The starting design is a 112-residue nanobody set against a DUF2267 domain-containing protein from Chloroflexota.

Target sequence: MSRVIHVDNPGKRRNQARRSIAEILRFLGRKSQIDEEARDMAAMLVFLLHEIKGTIDESAAAWEKRGYWMKVERFVRDWEWIPELAANIDDVIRHQAWDLLPELLADLSPHFDDIQIKTMTRKPSDWRGAYHKLMTEPPAAVPH

Starting design: EVQLVESGGGLVQAGGSLRLSCVASGIISDSKGMAWYRQPPGNERDWVATISRRFTLYADSVKGRFTVSRDNAKNTLYLQMNSLEPEDTATYYCWDYERKIWGQGTLVTVSS

A model of the two together, with the target as the first chain:
């Protein structure tokens, strides 16, 4: 009777979050300034990176439970770049250090080069308000 | 090893234009990019503009007046400055994000 929780596949959620990041990076590449929308987009990148990390943890836990240790080790290693980069973008936003954002975006972009975008499907409502939400929440815990 | 040398600064009246150059002694960064910063007298360095392969971004204070560009064949970064105002008076520096090096700076003075 409850909606099947397993329909919300972590792999599918991860792919959707990755697509969103790729599109946001394309939109940011068209901007000439860090305006209100660019700040929302930057904050949304932080939330999406955390979402991806959560799906990685879900998949790894499920495979560990089934004894797939080699698969887990390789899988987790492929994504270990996320926590630090997400934290750095978060720090830039919280400290208004916008001059540092372009370098972080350049570090982020190659991780999404495998995604081909023929038609943009994300829209302003997907990131509107994200900057405010980030600034009113405590920083997410960063695994160190 | 790689050095950055800025030039093109000088005295200009308000409303005028200048083009700054930053010549690198080696291949300039493409992926992480290059930036212009400026340091007004008695103040900290402020970001002006960044250009990389995917992103070209400007500080709000220079919106529509300044244009950053690069000529990779000459290993040169440019800053075209139009509609100059007295508050644009500063020493202008180029920055290489990959190598984390500064140029020596070039002074721009905008008189009223």
């Amino acid at each position: 009777m409850s909606r099947v929780i397993h329909v919300d596949n972590p792999g599918k959620r991860r792919n959707q979050a990755r697509r969103s990041i790729a599109e946001i990076l394309r939109f940011l590449g068209r901007k000439s300034q860090i305006d209100e929308e660019a700040r929302d987009m930057a904050a949304m990148l932080v939330f999406l990176l955390h979402e991806i990390k959560g799906t990685i943890d879900e998949s790894a836990a499920a495979w560990e439970k089934r004894g797939y240790w080699m698969k887990v080790e390789r899988f987790v290693r492929d994504w270990e770049w996320i926590p630090e980069l997400a934290a750095n973008i978060d720090d830039v936003i919280r400290h208004q250090a916008w001059d540092l954002l372009p370098e972080l975006l350049a570090d982020l972009s190659p991780h999404f080069d495998d995604i081909q975008i023929k038609t943009m499907t994300r829209k302003p409502s997907d990131w509107r308000g994200a900057y405010h939400k980030l600034m009113t929440e405590p920083p997410a815990a960063v695994p160190h | 090893e790689v050095q950055l040398v800025e030039s093109g600064g000088g005295l200009v009246q308000a409303g005028g234009s200048l083009r700054l150059s930053c010549v690198a002694s080696g291949i300039i960064s493409d992926s992480k990019g290059m930036a212009w910063y400026r340091q007004p007298p008695g103040n900290e360095r402020d970001w002006v503009a960044t250009i990389s392969r995917r992103f070209t971004l400007y500080a709000d204070s220079v919106k529509g007046r300044f244009t950053v560009s690069r000529d990779n064949a000459k290993n040169t970064l440019y800053l075209q400055m139009n509609s100059l105002e007295p508050e644009d008076t500063a020493t202008y520096y180029c920055w290489d994000y990959e190598r984390k090096i500064w140029g020596q700076g070039t002074l721009v003075t905008v008189s009223s």

Every complex described here is a model, and every binding outcome is a prediction drawn from those models rather than a measurement. Residues are numbered sequentially along each chain, without an antibody numbering scheme.

The binder lies across two helical stretches of the target and a neighboring loop. In CDR2, Phe55 rests on target Leu28, Gly29 and Leu105, Leu57 lies between the target's Lys31–Ile34 loop and Pro102, and Tyr58 makes a backbone hydrogen bond with target Ser32. Binder Lys32, Arg54 and Lys100 form salt bridges with target Asp107, Asp113 and Glu103, respectively. The framework and CDR3 add contacts around target Gln33 and Asp99. Each trial makes a swap in the parent sequence, meaning the best design so far, and is compared with it.

Trial 1 swaps binder Leu57 to Arg, and predicted affinity for the target drops sharply. Leucine touches target Lys31, Ser32, Gln33, Ile34 and Pro102, whereas the arginine variant cannot be placed reliably. A long, positively charged side chain probably fits poorly in this partly nonpolar spot beside a target lysine.

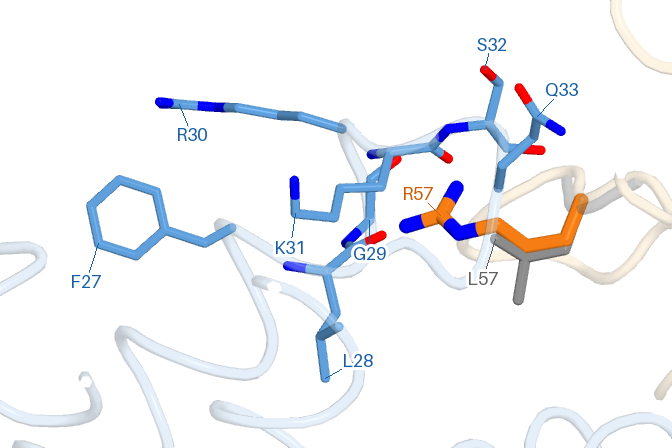
Leu57 to Arg, overlaid on the parent pose near target Phe27 to Gln33, with the old side chain gray, the new one orange and target residues blue. Throughout, dashed lines are the polar contacts of just the one model drawn; the text goes by what most predictions agree on, which may be fewer bonds.

For trial 2, binder Tyr58 to Trp, we'd expect binding to be much weaker than the parent sequence's. The backbone hydrogen bond with target Ser32 survives, and the larger ring adds contact with that same serine. These contacts do not explain the loss.

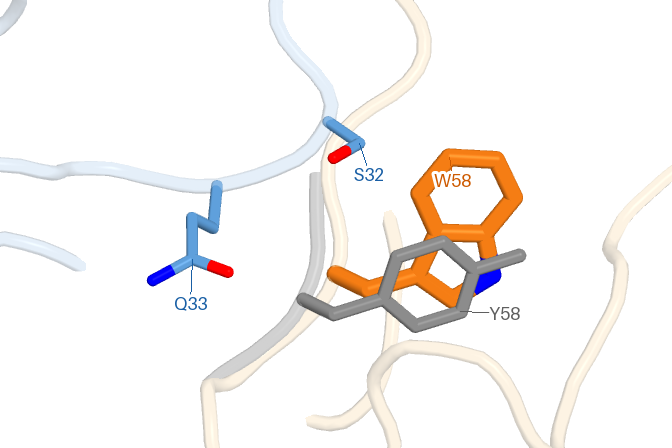
Tyr58 to Trp, with target Ser32 and Gln33.

In trial 3, Phe55 to Ala renders the binder far less potent in the prediction. The phenyl ring covers target Leu28, Gly29 and Leu105, and without it the model finds no dependable binding position. Glycine leaves room on a helix surface for a flat ring, and a methyl group presumably cannot fill that space.

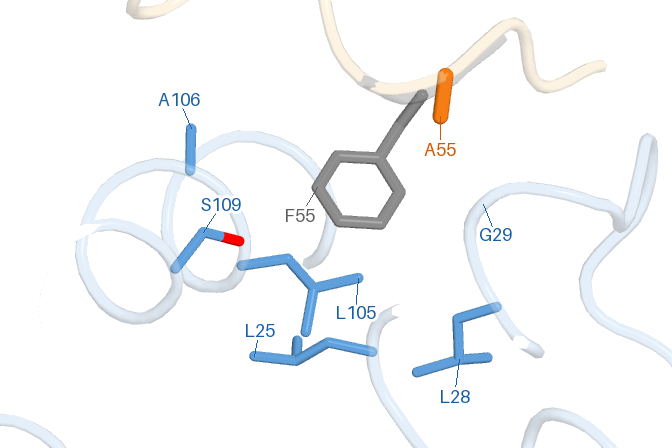
Phe55 to Ala, overlaid on the parent pose near target Leu28, Gly29 and Leu105.

Trial 4 changes binder Leu57 to Tyr, and the variant, modeled with the target, appears to be a much weaker binder. Leucine's contacts with the target loop and Pro102 give way to an uncertain placement. Tyrosine is uncharged, so its trouble may be the size and rigidity of its ring.

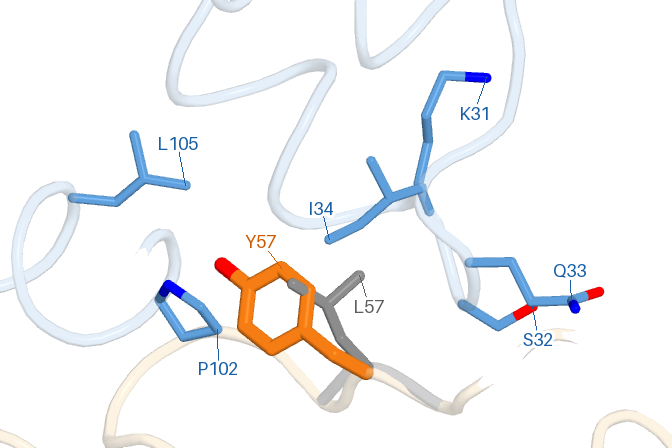
Leu57 to Tyr, overlaid on the parent pose near target Lys31 to Ile34 and Pro102.

With binder Ser31 to His in trial 5, the complex is predicted to hold together more tightly than the parent sequence's. This CDR1 serine only grazes target Ala106. Histidine hydrogen-bonds to the backbone of Ala106 and rests against both Ala106 and Pro110. Its longer reach and its polar, flat ring seem well matched to a patch that offers a backbone partner among small nonpolar side chains. His31 is carried forward.

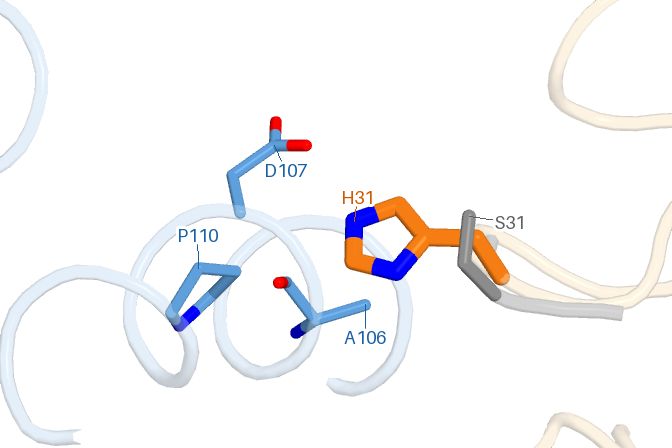
Ser31 to His, with target Ala106, Asp107 and Pro110.

Trial 6 swaps binder Lys32 to Ser, and as long as that swap is included, the binder is expected to fall far behind the parent sequence. In the parent, the lysine lies along target Glu103 and forms salt bridges with both Glu103 and Asp107. Serine merely brushes target Ala106, and the binder shifts. His31 loses its contacts with Ala106, and binder Tyr37 loses its hydrogen bond to target Asp99. The long, positive side chain probably helps fix the whole binder against this acidic helix.

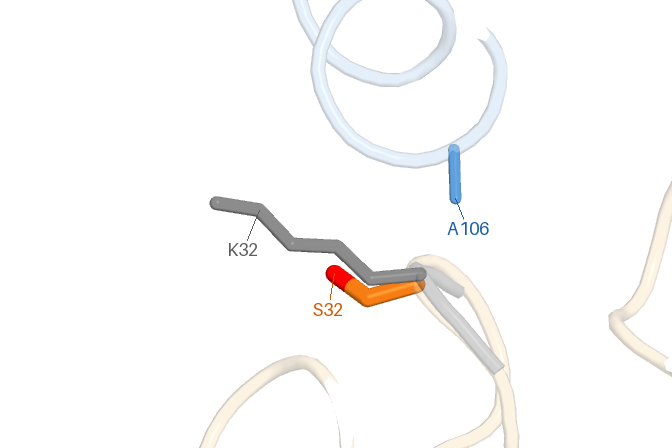
Lys32 to Ser, with the parent overlaid on the variant's pose near target Ala106.

In trial 7, binder Leu57 to Phe, computed affinity for the target falls steeply. No trustworthy arrangement replaces leucine's fit between the target loop and Pro102. Phenylalanine lacks tyrosine's hydroxyl and is fully nonpolar, so hydrophobic character alone appears insufficient here.

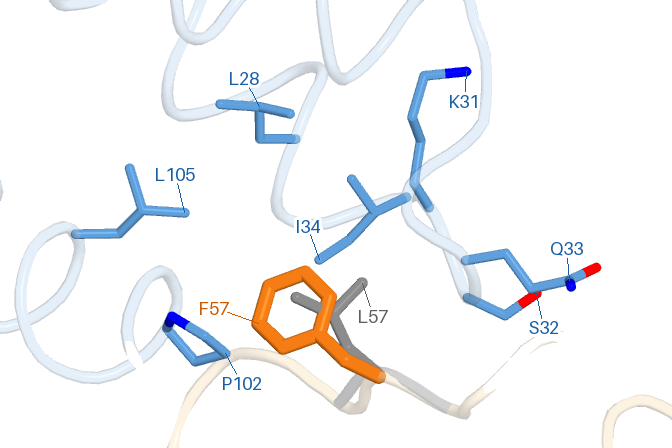
Leu57 to Phe, overlaid on the parent pose near target Lys31 to Ile34, Pro102 and Leu105.

For trial 8, binder Ser52 to Thr, we'd expect far weaker binding than the parent sequence gives. This CDR2 serine has no consistent contact with the target. Threonine reaches target Pro102, but His31 loses both its hydrogen bond and its close fit with target Ala106. The extra methyl group may nudge the binder enough to cost a more useful interaction.

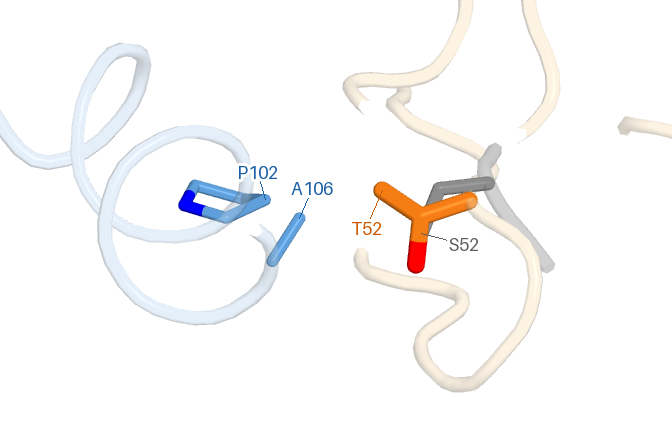
Ser52 to Thr, with target Pro102 and Ala106.

In trial 9, Tyr97 to Trp makes the binder more potent, according to the model. The CDR3 tyrosine hydrogen-bonds to the backbone of target Asp99 and leans on Glu103. Tryptophan gives up that bond, keeps the Glu103 contact and extends to target Leu100. Covering the leucine with a broader ring plausibly outweighs the lost polar interaction. Trp97 joins His31 in the parent sequence.

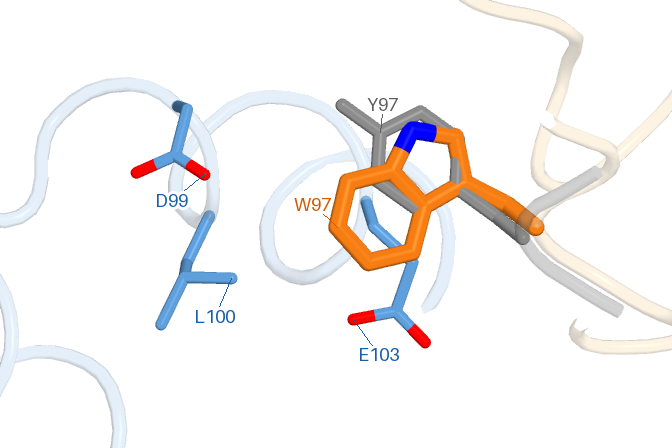
Tyr97 to Trp, with target Asp99, Leu100 and Glu103.

Trial 10 repeats binder Leu57 to Phe, now with Trp97 present, and the modeled variant looks like a much weaker binder. The nanobody adopts a different pose, with Phe57 against target Asp91, His95, Ala97 and Leu100 instead of the loop and Pro102. These new contacts probably reflect displacement from a site that does not accommodate the ring.

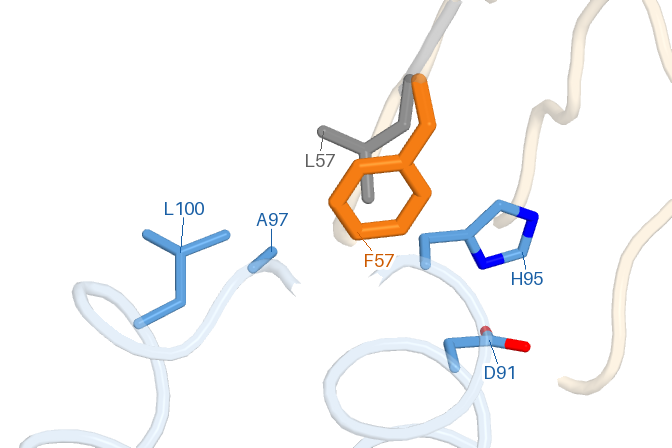
Leu57 to Phe, with the parent overlaid on the variant's pose near target Asp91, His95, Ala97 and Leu100.

With binder Asp30 to Glu in trial 11, the complex is predicted to be about as tight as the parent sequence's. Neither side chain makes a lasting contact with the target from this CDR1 position, so a slightly longer acid likely has little to act on. The parent keeps Asp30.

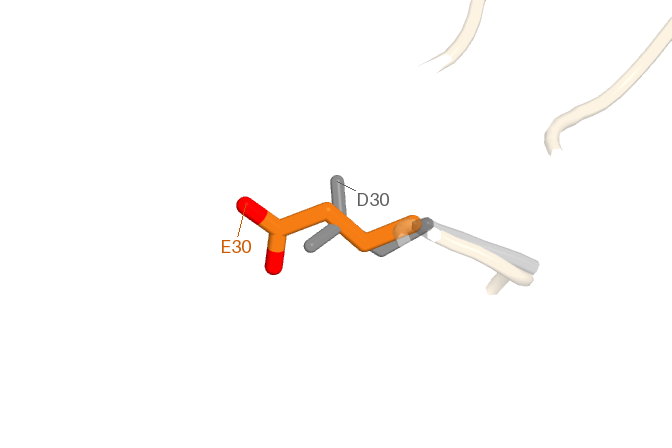
Asp30 to Glu, with no target residue near enough to be drawn.

Trial 12 changes binder Phe55 to Leu, and with this swap in place the binder is expected to trail the parent sequence by a wide margin. The ring's contacts with target Leu28, Gly29 and Leu105 give way to an unresolved binding position. Leucine is nonpolar and larger than alanine, which suggests that the patch needs the breadth or flatness of the ring as well.

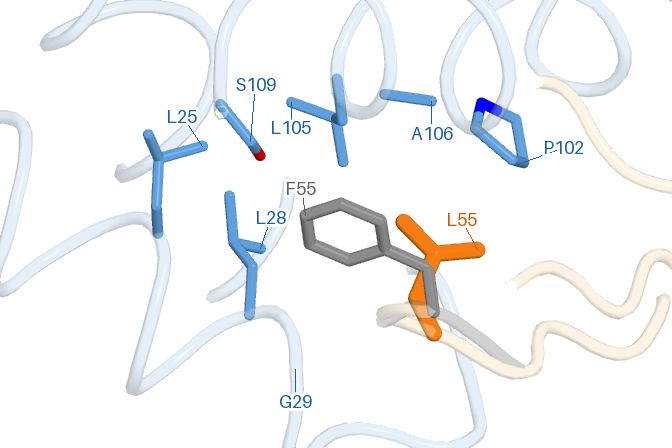
Phe55 to Leu, overlaid on the parent pose near target Leu25, Leu28, Gly29 and Leu105.

In trial 13, binder Phe55 to Ser, predicted affinity for the target decreases greatly. The model cannot settle on a placement for the variant. Small, polar serine would leave target Leu28, Gly29 and Leu105 uncovered, in keeping with the inference from alanine and leucine that the ring matters.

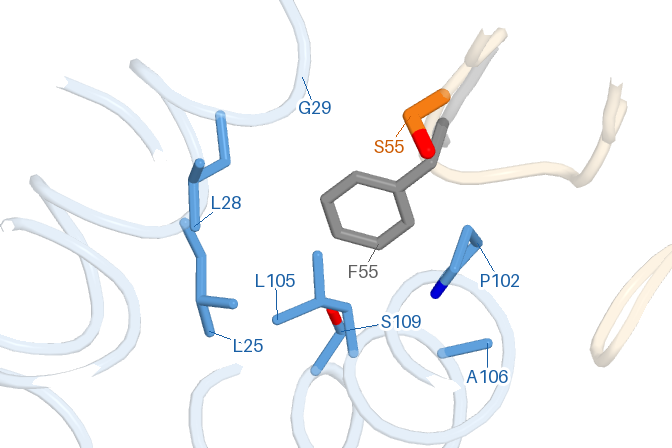
Phe55 to Ser, overlaid on the parent pose near target Leu28, Gly29, Pro102 and Leu105.

For trial 14, binder Leu57 to Ala, we'd expect binding well below the parent sequence's. The variant has no convincing docked position, and alanine is probably too short to span the target loop and Pro102. Since arginine, tyrosine and phenylalanine also fare badly, the site seems to select for leucine's size and branched shape.

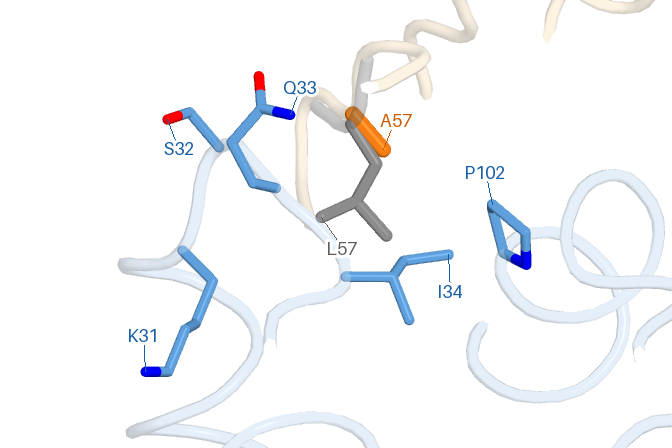
Leu57 to Ala, overlaid on the parent pose near target Lys31 to Ile34 and Pro102.

In trial 15, Arg54 to Met renders the binder more potent in the prediction. The CDR2 arginine touches target Ser109 and forms a salt bridge with Asp113. Methionine forfeits the bridge, keeps Ser109 and reaches target Leu25. Nearby, Phe55 gains contact with target Pro102 and Trp97 with target Asp99, while binder Trp47, Thr50 and Tyr58 lose packing against target Ile34, Pro102 and Ser32, respectively. A flexible nonpolar side chain probably gains more by extending the hydrophobic patch beside Phe55 than arginine gains from a salt bridge at the edge. Met54 is kept.

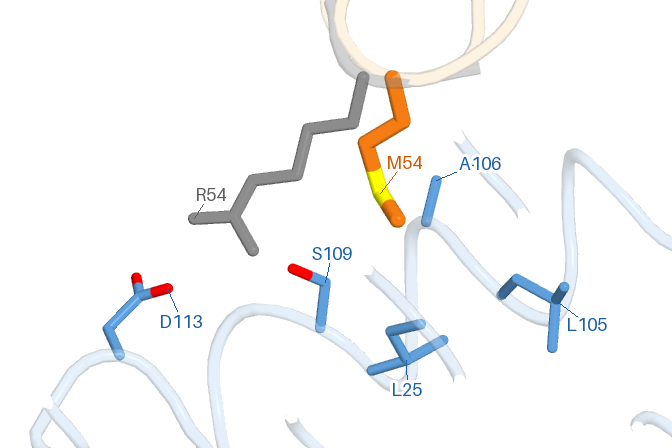
Arg54 to Met, with target Leu25, Ser109 and Asp113.

The best design overall combines Ser31 to His, Tyr97 to Trp and Arg54 to Met. It is predicted to bind far better than the starting design, and its interface is modeled with confidence.

Final design: EVQLVESGGGLVQAGGSLRLSCVASGIISDHKGMAWYRQPPGNERDWVATISRMFTLYADSVKGRFTVSRDNAKNTLYLQMNSLEPEDTATYYCWDWERKIWGQGTLVTVSS

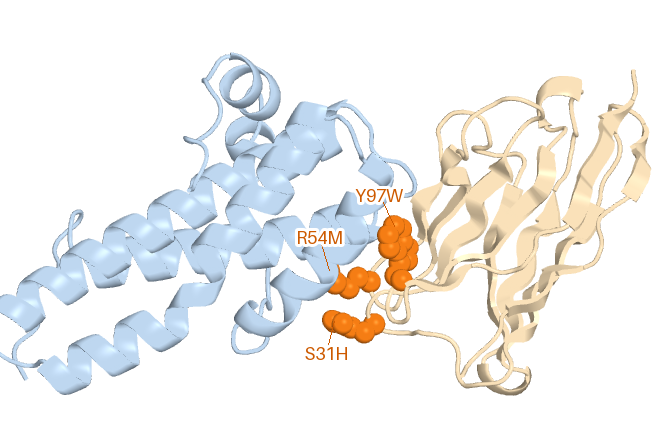
The whole final complex, with the target pale blue, the binder pale orange and the side chains that differ from the start as orange spheres.

Against this target, the predictions favor a closely fitted nonpolar center in the binder's CDR2: Phe55 over target Leu28, Gly29, Pro102 and Leu105, Leu57 between the target loop and Pro102, and Met54 reaching target Leu25. Around that center they favor rings that cover more surface, with binder His31 at target Ala106 and Pro110, and binder Trp97 at target Leu100. The target's acidic Glu103 and Asp107 call for a long positive side chain at binder position 32. Binder Lys100 at target Glu103, Tyr37 and Trp47 at target Asp99, and Asp60 and Lys63 at target Gln33 complete the interface, though no trial tests them.

The predictions disfavor smaller, nonaromatic side chains at binder position 55, and aromatic, long charged or very small ones at 57. They also disfavor losing the lysine at 32, or enlarging Ser52 to Thr or Tyr58 to Trp. A new contact alone is no guarantee of better predicted binding, while giving up a hydrogen bond or salt bridge can pay when the replacement reaches one of the target's leucines.